Mutating a nanobody against archaeal Pcc1

The starting design was a nanobody modelled against the archaeal transcription factor Pcc1, with CDR2 running along a target strand and CDR1 and CDR3 resting on a neighbouring helix. All structures and binding outcomes here are computed predictions, and none comes from an experiment.

Target sequence: MHKAEFVLEFETEKEAKIIFNSLYPEIKHRIPKTMVETKLSKSKIFLTICANTTSSLRAACNSYLRWIKTAVDVKDKISK

Starting nanobody: EVQLVESGGGLVQAGGSLRLSCVASGITISNAIMAWYRQPPGNERDWVATILLRVTGYADSVKGRFTVSRDNAKNTLYLQMNSLEPEDTATYYCWDYDHEIWGQGTLVTVSS

Numbering is sequential along each chain, not an antibody scheme. On the strand, binder Thr56 made a backbone hydrogen bond with target Val7, while binder Trp47, Thr50 and Val55 surrounded target Phe6. On the helix, binder Ile33 and Leu52 lay against Leu65 and Lys69, Tyr97 met Cys61 and Asn62, and Asp98 formed a salt bridge with Arg66. Each variant was built on and compared with the baseline, meaning the best design so far. All mutations were in the binder.

The first variant, T28S, V55T and Y97L, was predicted to bind more weakly. It could not be placed reliably, so its contacts were unknown. Val55 had touched target Phe6 and Leu8, and a polar threonine may have suited that greasy patch poorly, though it was never tried alone.

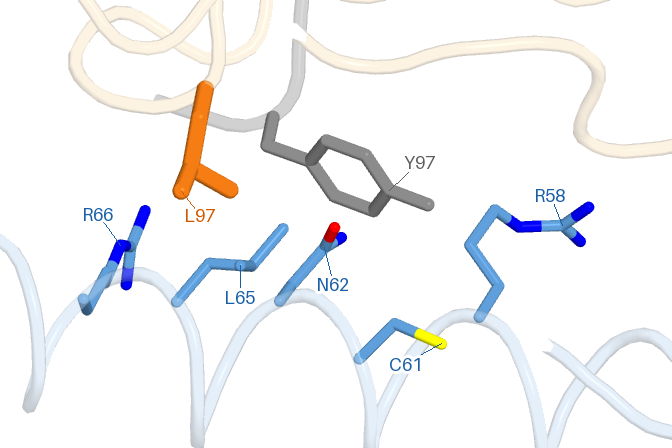
Y97L near target Cys61, Asn62 and Arg66, with the old side chain gray, the new one orange and target residues blue. The close-ups each come from a single predicted structure, whose polar contacts are dashed; the discussion ignores those that don't recur across predictions.

Combining V55I, Y97L and D98M also gave weaker predicted binding, again without a dependable pose. The mutations removed the ring beside target Asn62 and the charge paired with Arg66, but neither loss could be singled out as the cause.

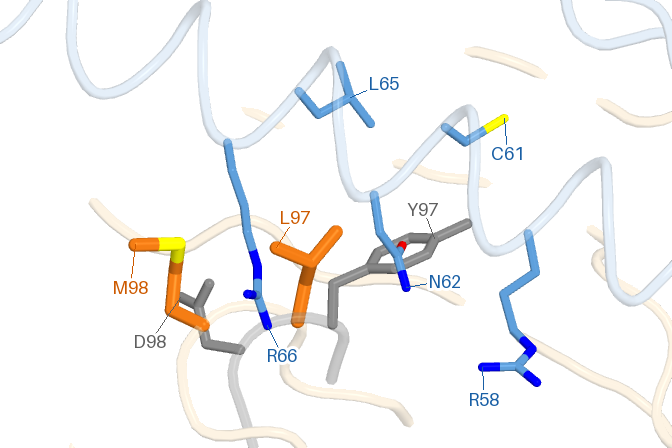
Y97L and D98M beside target Asn62, Leu65 and Arg66.

With N31L, T56V and G57P, the nanobody was predicted to bind more weakly, and its placement was uncertain. Proline restricts the backbone and lacks an amide hydrogen, so it may have disturbed the adjacent pairing of binder residue 56 with target Val7.

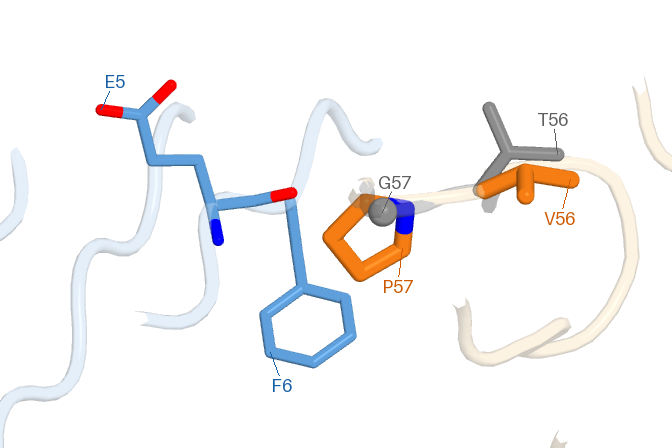
T56V and G57P near target Glu5 and Phe6, overlaid on the baseline pose.

G57Y alone weakened predicted binding. The glycine had only grazed target Glu5 and Phe6, and the variant had no trustworthy pose. A glycine with little contact can look like a vacancy to fill, but this one probably had little room for a ring.

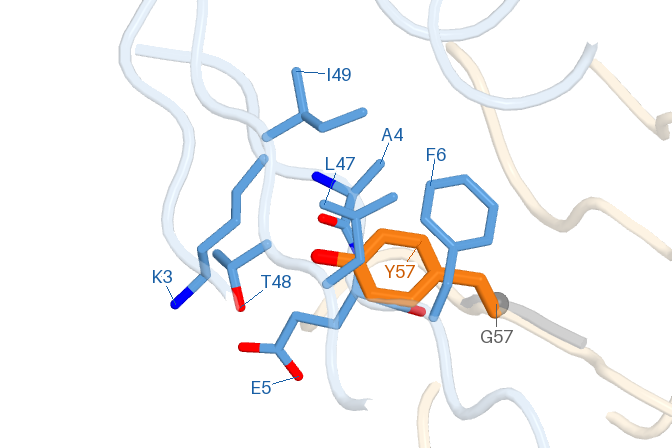
G57Y overlaid on the baseline pose, near target Ala4, Glu5 and Phe6.

A32K, V55I and Y97L left predicted binding about unchanged and were not kept. Binder Lys32, like the alanine, made no lasting contact. Residue 55 kept target Leu8 but traded Phe6 for Phe10, residue 97 kept Asn62 but traded Cys61 for Arg66, and binder Thr50 lost Phe6. The exchanges may simply have cancelled.

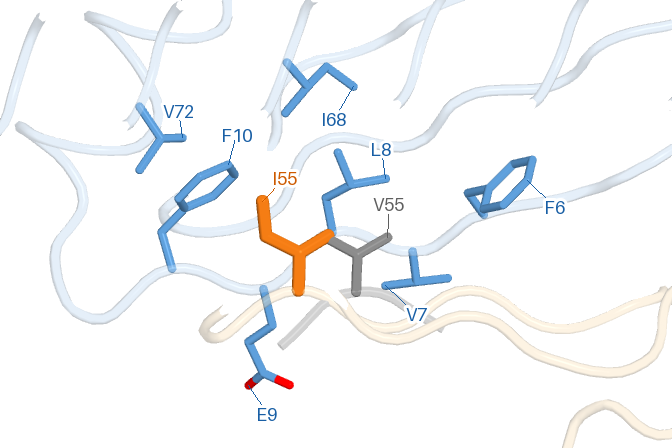
V55I among target Phe6, Leu8 and Phe10.

The variant carrying L53D, V55I and Y58W was predicted to bind more tightly and became the baseline. Binder Asp53 exchanged the leucine's contact with target Val72 for a salt bridge to Lys69. Ile55 retained target Phe6 and Leu8 while reaching Leu65 and Ile68, spanning the hydrophobic surface between strand and helix. Trp58 made a backbone hydrogen bond with target Glu5, which the tyrosine had only brushed. Any of these could have contributed.

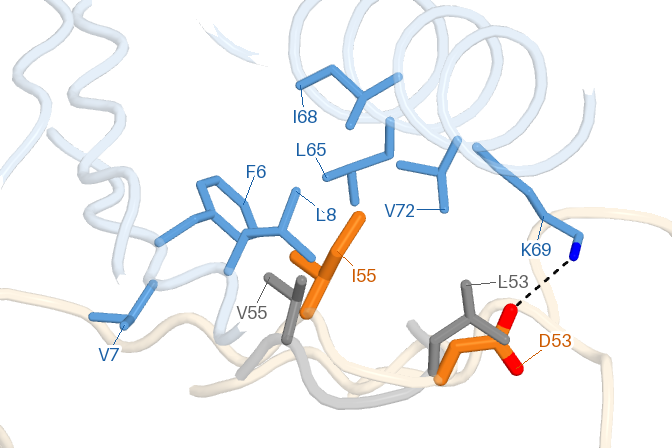
V55I and L53D with target Phe6, Leu8, Leu65, Ile68 and Lys69.

Next, L52F, D53R and A59W tightened predicted binding, and all were carried forward. Binder Phe52 lay against target Lys69, as the leucine had. Arg53 gave up the bridge to that lysine, but lay across target Val72 and paired with Asp73 and Asp76. Opposite charges could thus both find partners from this position, presumably because arginine reaches farther along the helix. Trp59 touched target His2 and Thr54, where alanine had made no stable contact, and binder Asp60 gained a backbone bond to target Lys3.

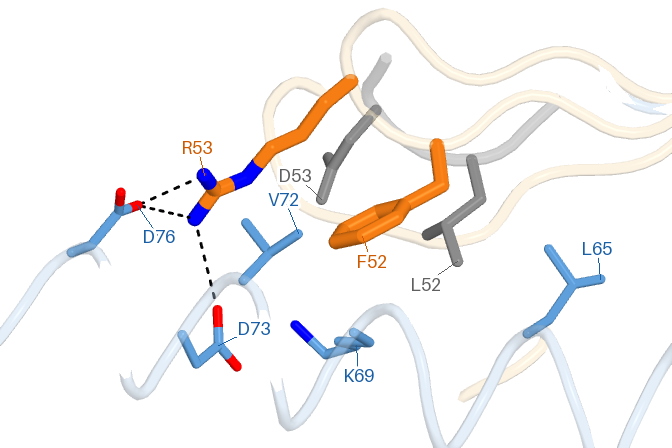
D53R and L52F facing target Lys69, Val72, Asp73 and Asp76.

M34L with Y97L was predicted to bind more tightly, giving a new baseline. Binder Leu97 lost the tyrosine's hydrogen bond to target Asn62, but stayed against that residue and added Arg66. Residue 34 remained off the interface, so any effect there was probably indirect. Y97L had already appeared in weaker and unchanged variants, which suggests that its companions mattered.

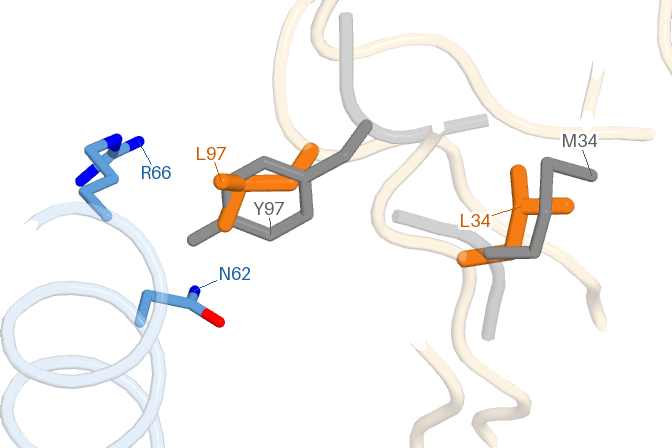
Y97L and M34L, shown with target Asn62 and Arg66.

R53V, G57S and D98E produced a variant predicted to bind far more weakly, with no reliable placement. Valine could not reproduce the arginine's bridges to target Asp73 and Asp76, and serine may have crowded the strand. Binder Asp98 had by then been making only slight contact with target Lys69.

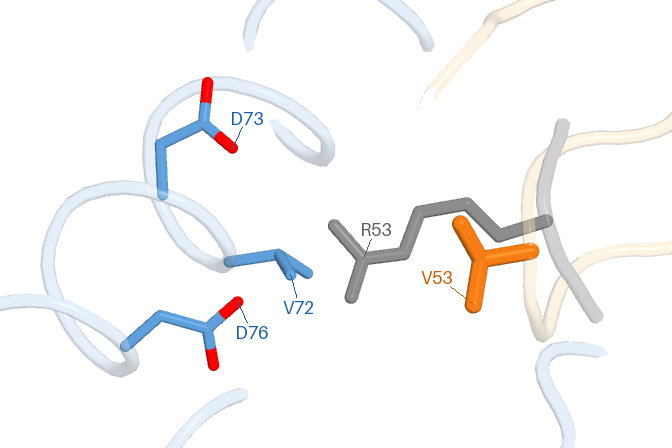
R53V beside target Val72, Asp73 and Asp76.

Predicted binding also fell sharply with N31R, I33V and R54E. Binder Glu54 kept the backbone bond to target Glu9 but lost the arginine's salt bridge, putting an acid beside an acid. Arg31 lost the backbone hydrogen bond to target Lys69, and the shorter Val33 no longer reached Leu65. Gains elsewhere, including a bridge from binder Asp98 to Lys69, apparently did not compensate.

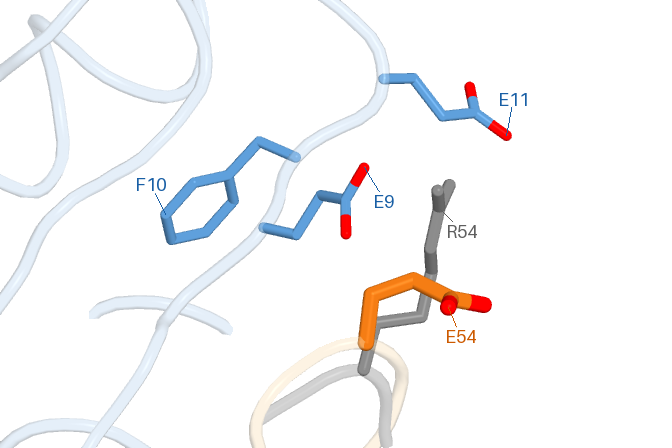
R54E next to target Glu9, Phe10 and Glu11.

On its own, D98M was predicted to make the nanobody bind more tightly, and it was kept. The aspartate had only skimmed target Lys69, whereas methionine settled against it. Lysine has a long hydrocarbon stem below its charge, and a flexible nonpolar side chain probably used that surface better than a poorly placed acid. The earlier weaker combination containing D98M had given no sign of this benefit.

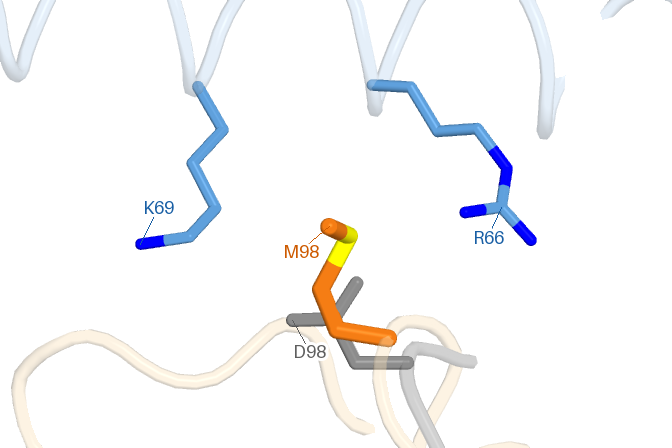
D98M with target Arg66 and Lys69.

The I33R, G57E and L97M variant was predicted to bind much more weakly and had no convincing pose. Binder Ile33 had rested on target Leu65 and Lys69, so arginine plausibly brought bulk and positive charge too near a basic stretch of helix. Glu57 may also have been repelled by target Glu5.

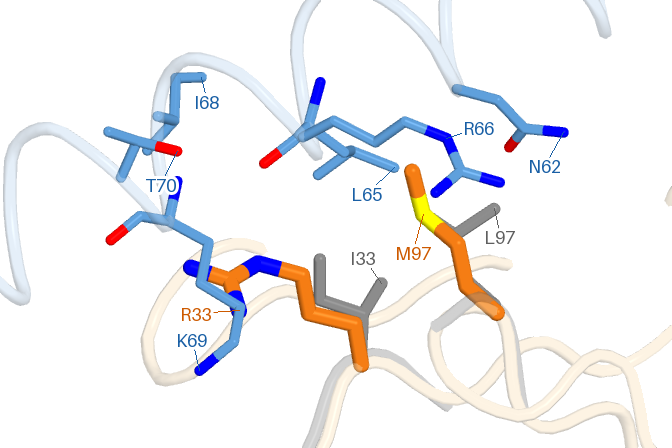
L97M and I33R overlaid on the baseline pose, near target Asn62, Leu65, Arg66 and Lys69.

Pairing T56V with G57Y made predicted binding far weaker. Binder Tyr57 did contact target Ala4 and Phe6, but binder Trp47 lost those same residues, and Val56 lacked the backbone bond to target Val7. Since that bond does not involve the side chain, its loss suggests a shifted strand, with the new ring displacing existing contacts.

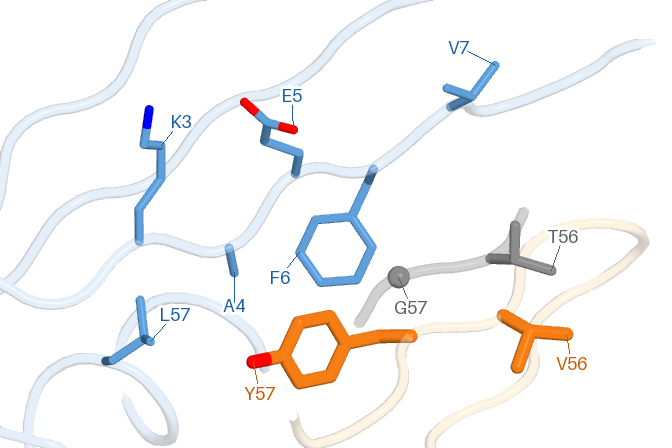
G57Y and T56V along target Ala4, Glu5, Phe6 and Val7.

After S30R, W58Y and H99R, the nanobody was predicted to bind more tightly, and this became the baseline. The contacts did not explain the gain. Neither new arginine engaged the target steadily, and Tyr58 kept the backbone bond to target Glu5 while losing the tryptophan's packing against Glu5 and Val7. Binder Arg53 also lost its bridge to target Asp73.

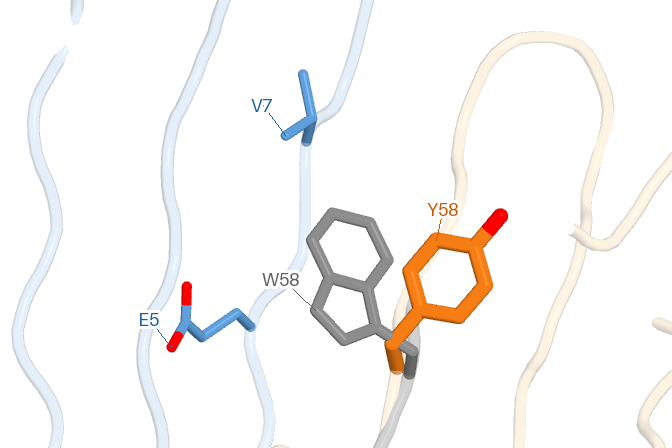
W58Y beside target Glu5 and Val7.

N31D made no appreciable difference to predicted binding and was not adopted. The backbone hydrogen bond from binder residue 31 to target Lys69 gave way to a glancing contact, and the added negative charge formed no salt bridge.

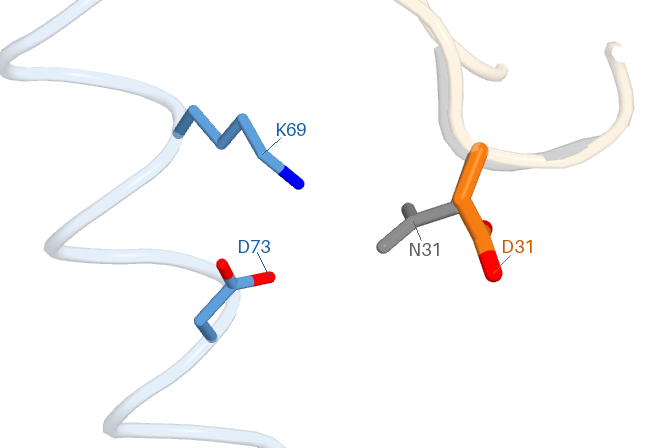
N31D near target Lys69 and Asp73.

With F52L, T56D and Y58F, the design was predicted to bind far more weakly, and its pose was unresolved. Binder Phe52 had been covering target Ile68, Lys69 and Val72, which leucine might do less fully. Aspartate is also a poor strand former and may have upset the pairing with target Val7.

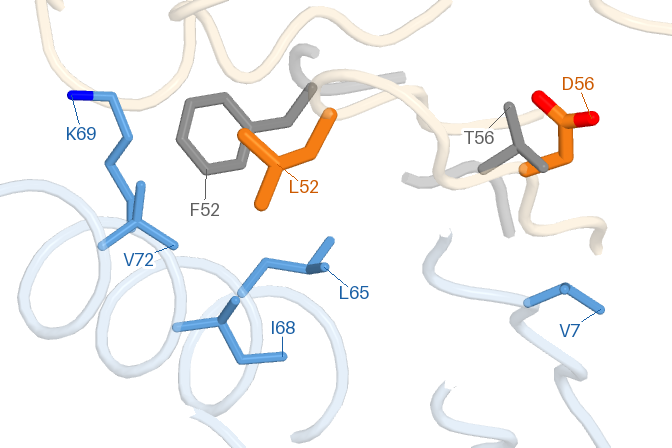
F52L and T56D with target Val7, Ile68, Lys69 and Val72.

F52T, R53Y and R54L likewise led to much weaker predicted binding. Binder Thr52 lost the ring's hold on the helix, and Tyr53 made only faint contacts, with no bridge to target Asp76. Leu54 kept the backbone bond to target Glu9 and met Phe10 and Val72, while binder Ile55 and Trp59 gained hydrophobic contacts, but these seemingly could not offset the losses.

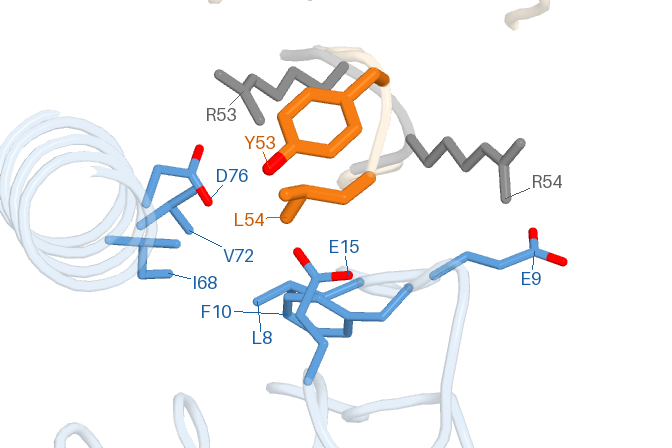
R54L and R53Y among target Glu9, Phe10, Val72 and Asp76.

The best design overall was the baseline reached with S30R, W58Y and H99R, and it was predicted to bind far more tightly than the start, with a confidently modelled interface. It carried S30R, M34L, L52F, L53R, V55I, A59W, Y97L, D98M and H99R, with position 58 back at its original tyrosine.

Final nanobody: EVQLVESGGGLVQAGGSLRLSCVASGITIRNAILAWYRQPPGNERDWVATIFRRITGYWDSVKGRFTVSRDNAKNTLYLQMNSLEPEDTATYYCWDLMREIWGQGTLVTVSS

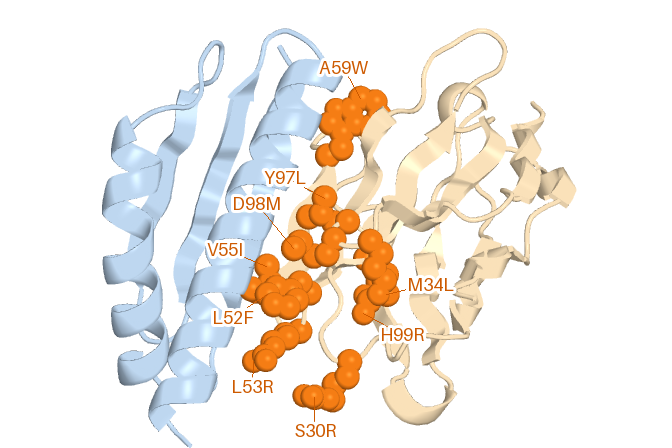
The final complex, with the target pale blue, the binder pale orange and side chains that differ from the start as orange spheres.

For this target, the predictions favored a binder that paired backbone to backbone with the exposed strand, through binder residues 54, 56, 58 and 60 opposite target Glu9, Val7, Glu5 and Lys3. Beside that pairing they favored hydrophobic side chains, with binder Trp47 on target Ala4 and Phe6, and Ile55 on Leu8. The helix from target Leu65 to Val72, including its basic residues, was best covered by nonpolar groups: binder Ile33, Phe52, Leu97 and Met98. Of the gains, only that of Met98 was isolated. Arginines at binder positions 53 and 54 suited the acidic surroundings of target Asp76 and Glu9.

The predictions disfavored every variant that replaced binder Gly57 or Thr56, although only G57Y was tried alone. They also went against combinations that shrank Phe52, removed Arg53, put an acid at 54 or placed a charge at 33, so these are the changes to avoid first.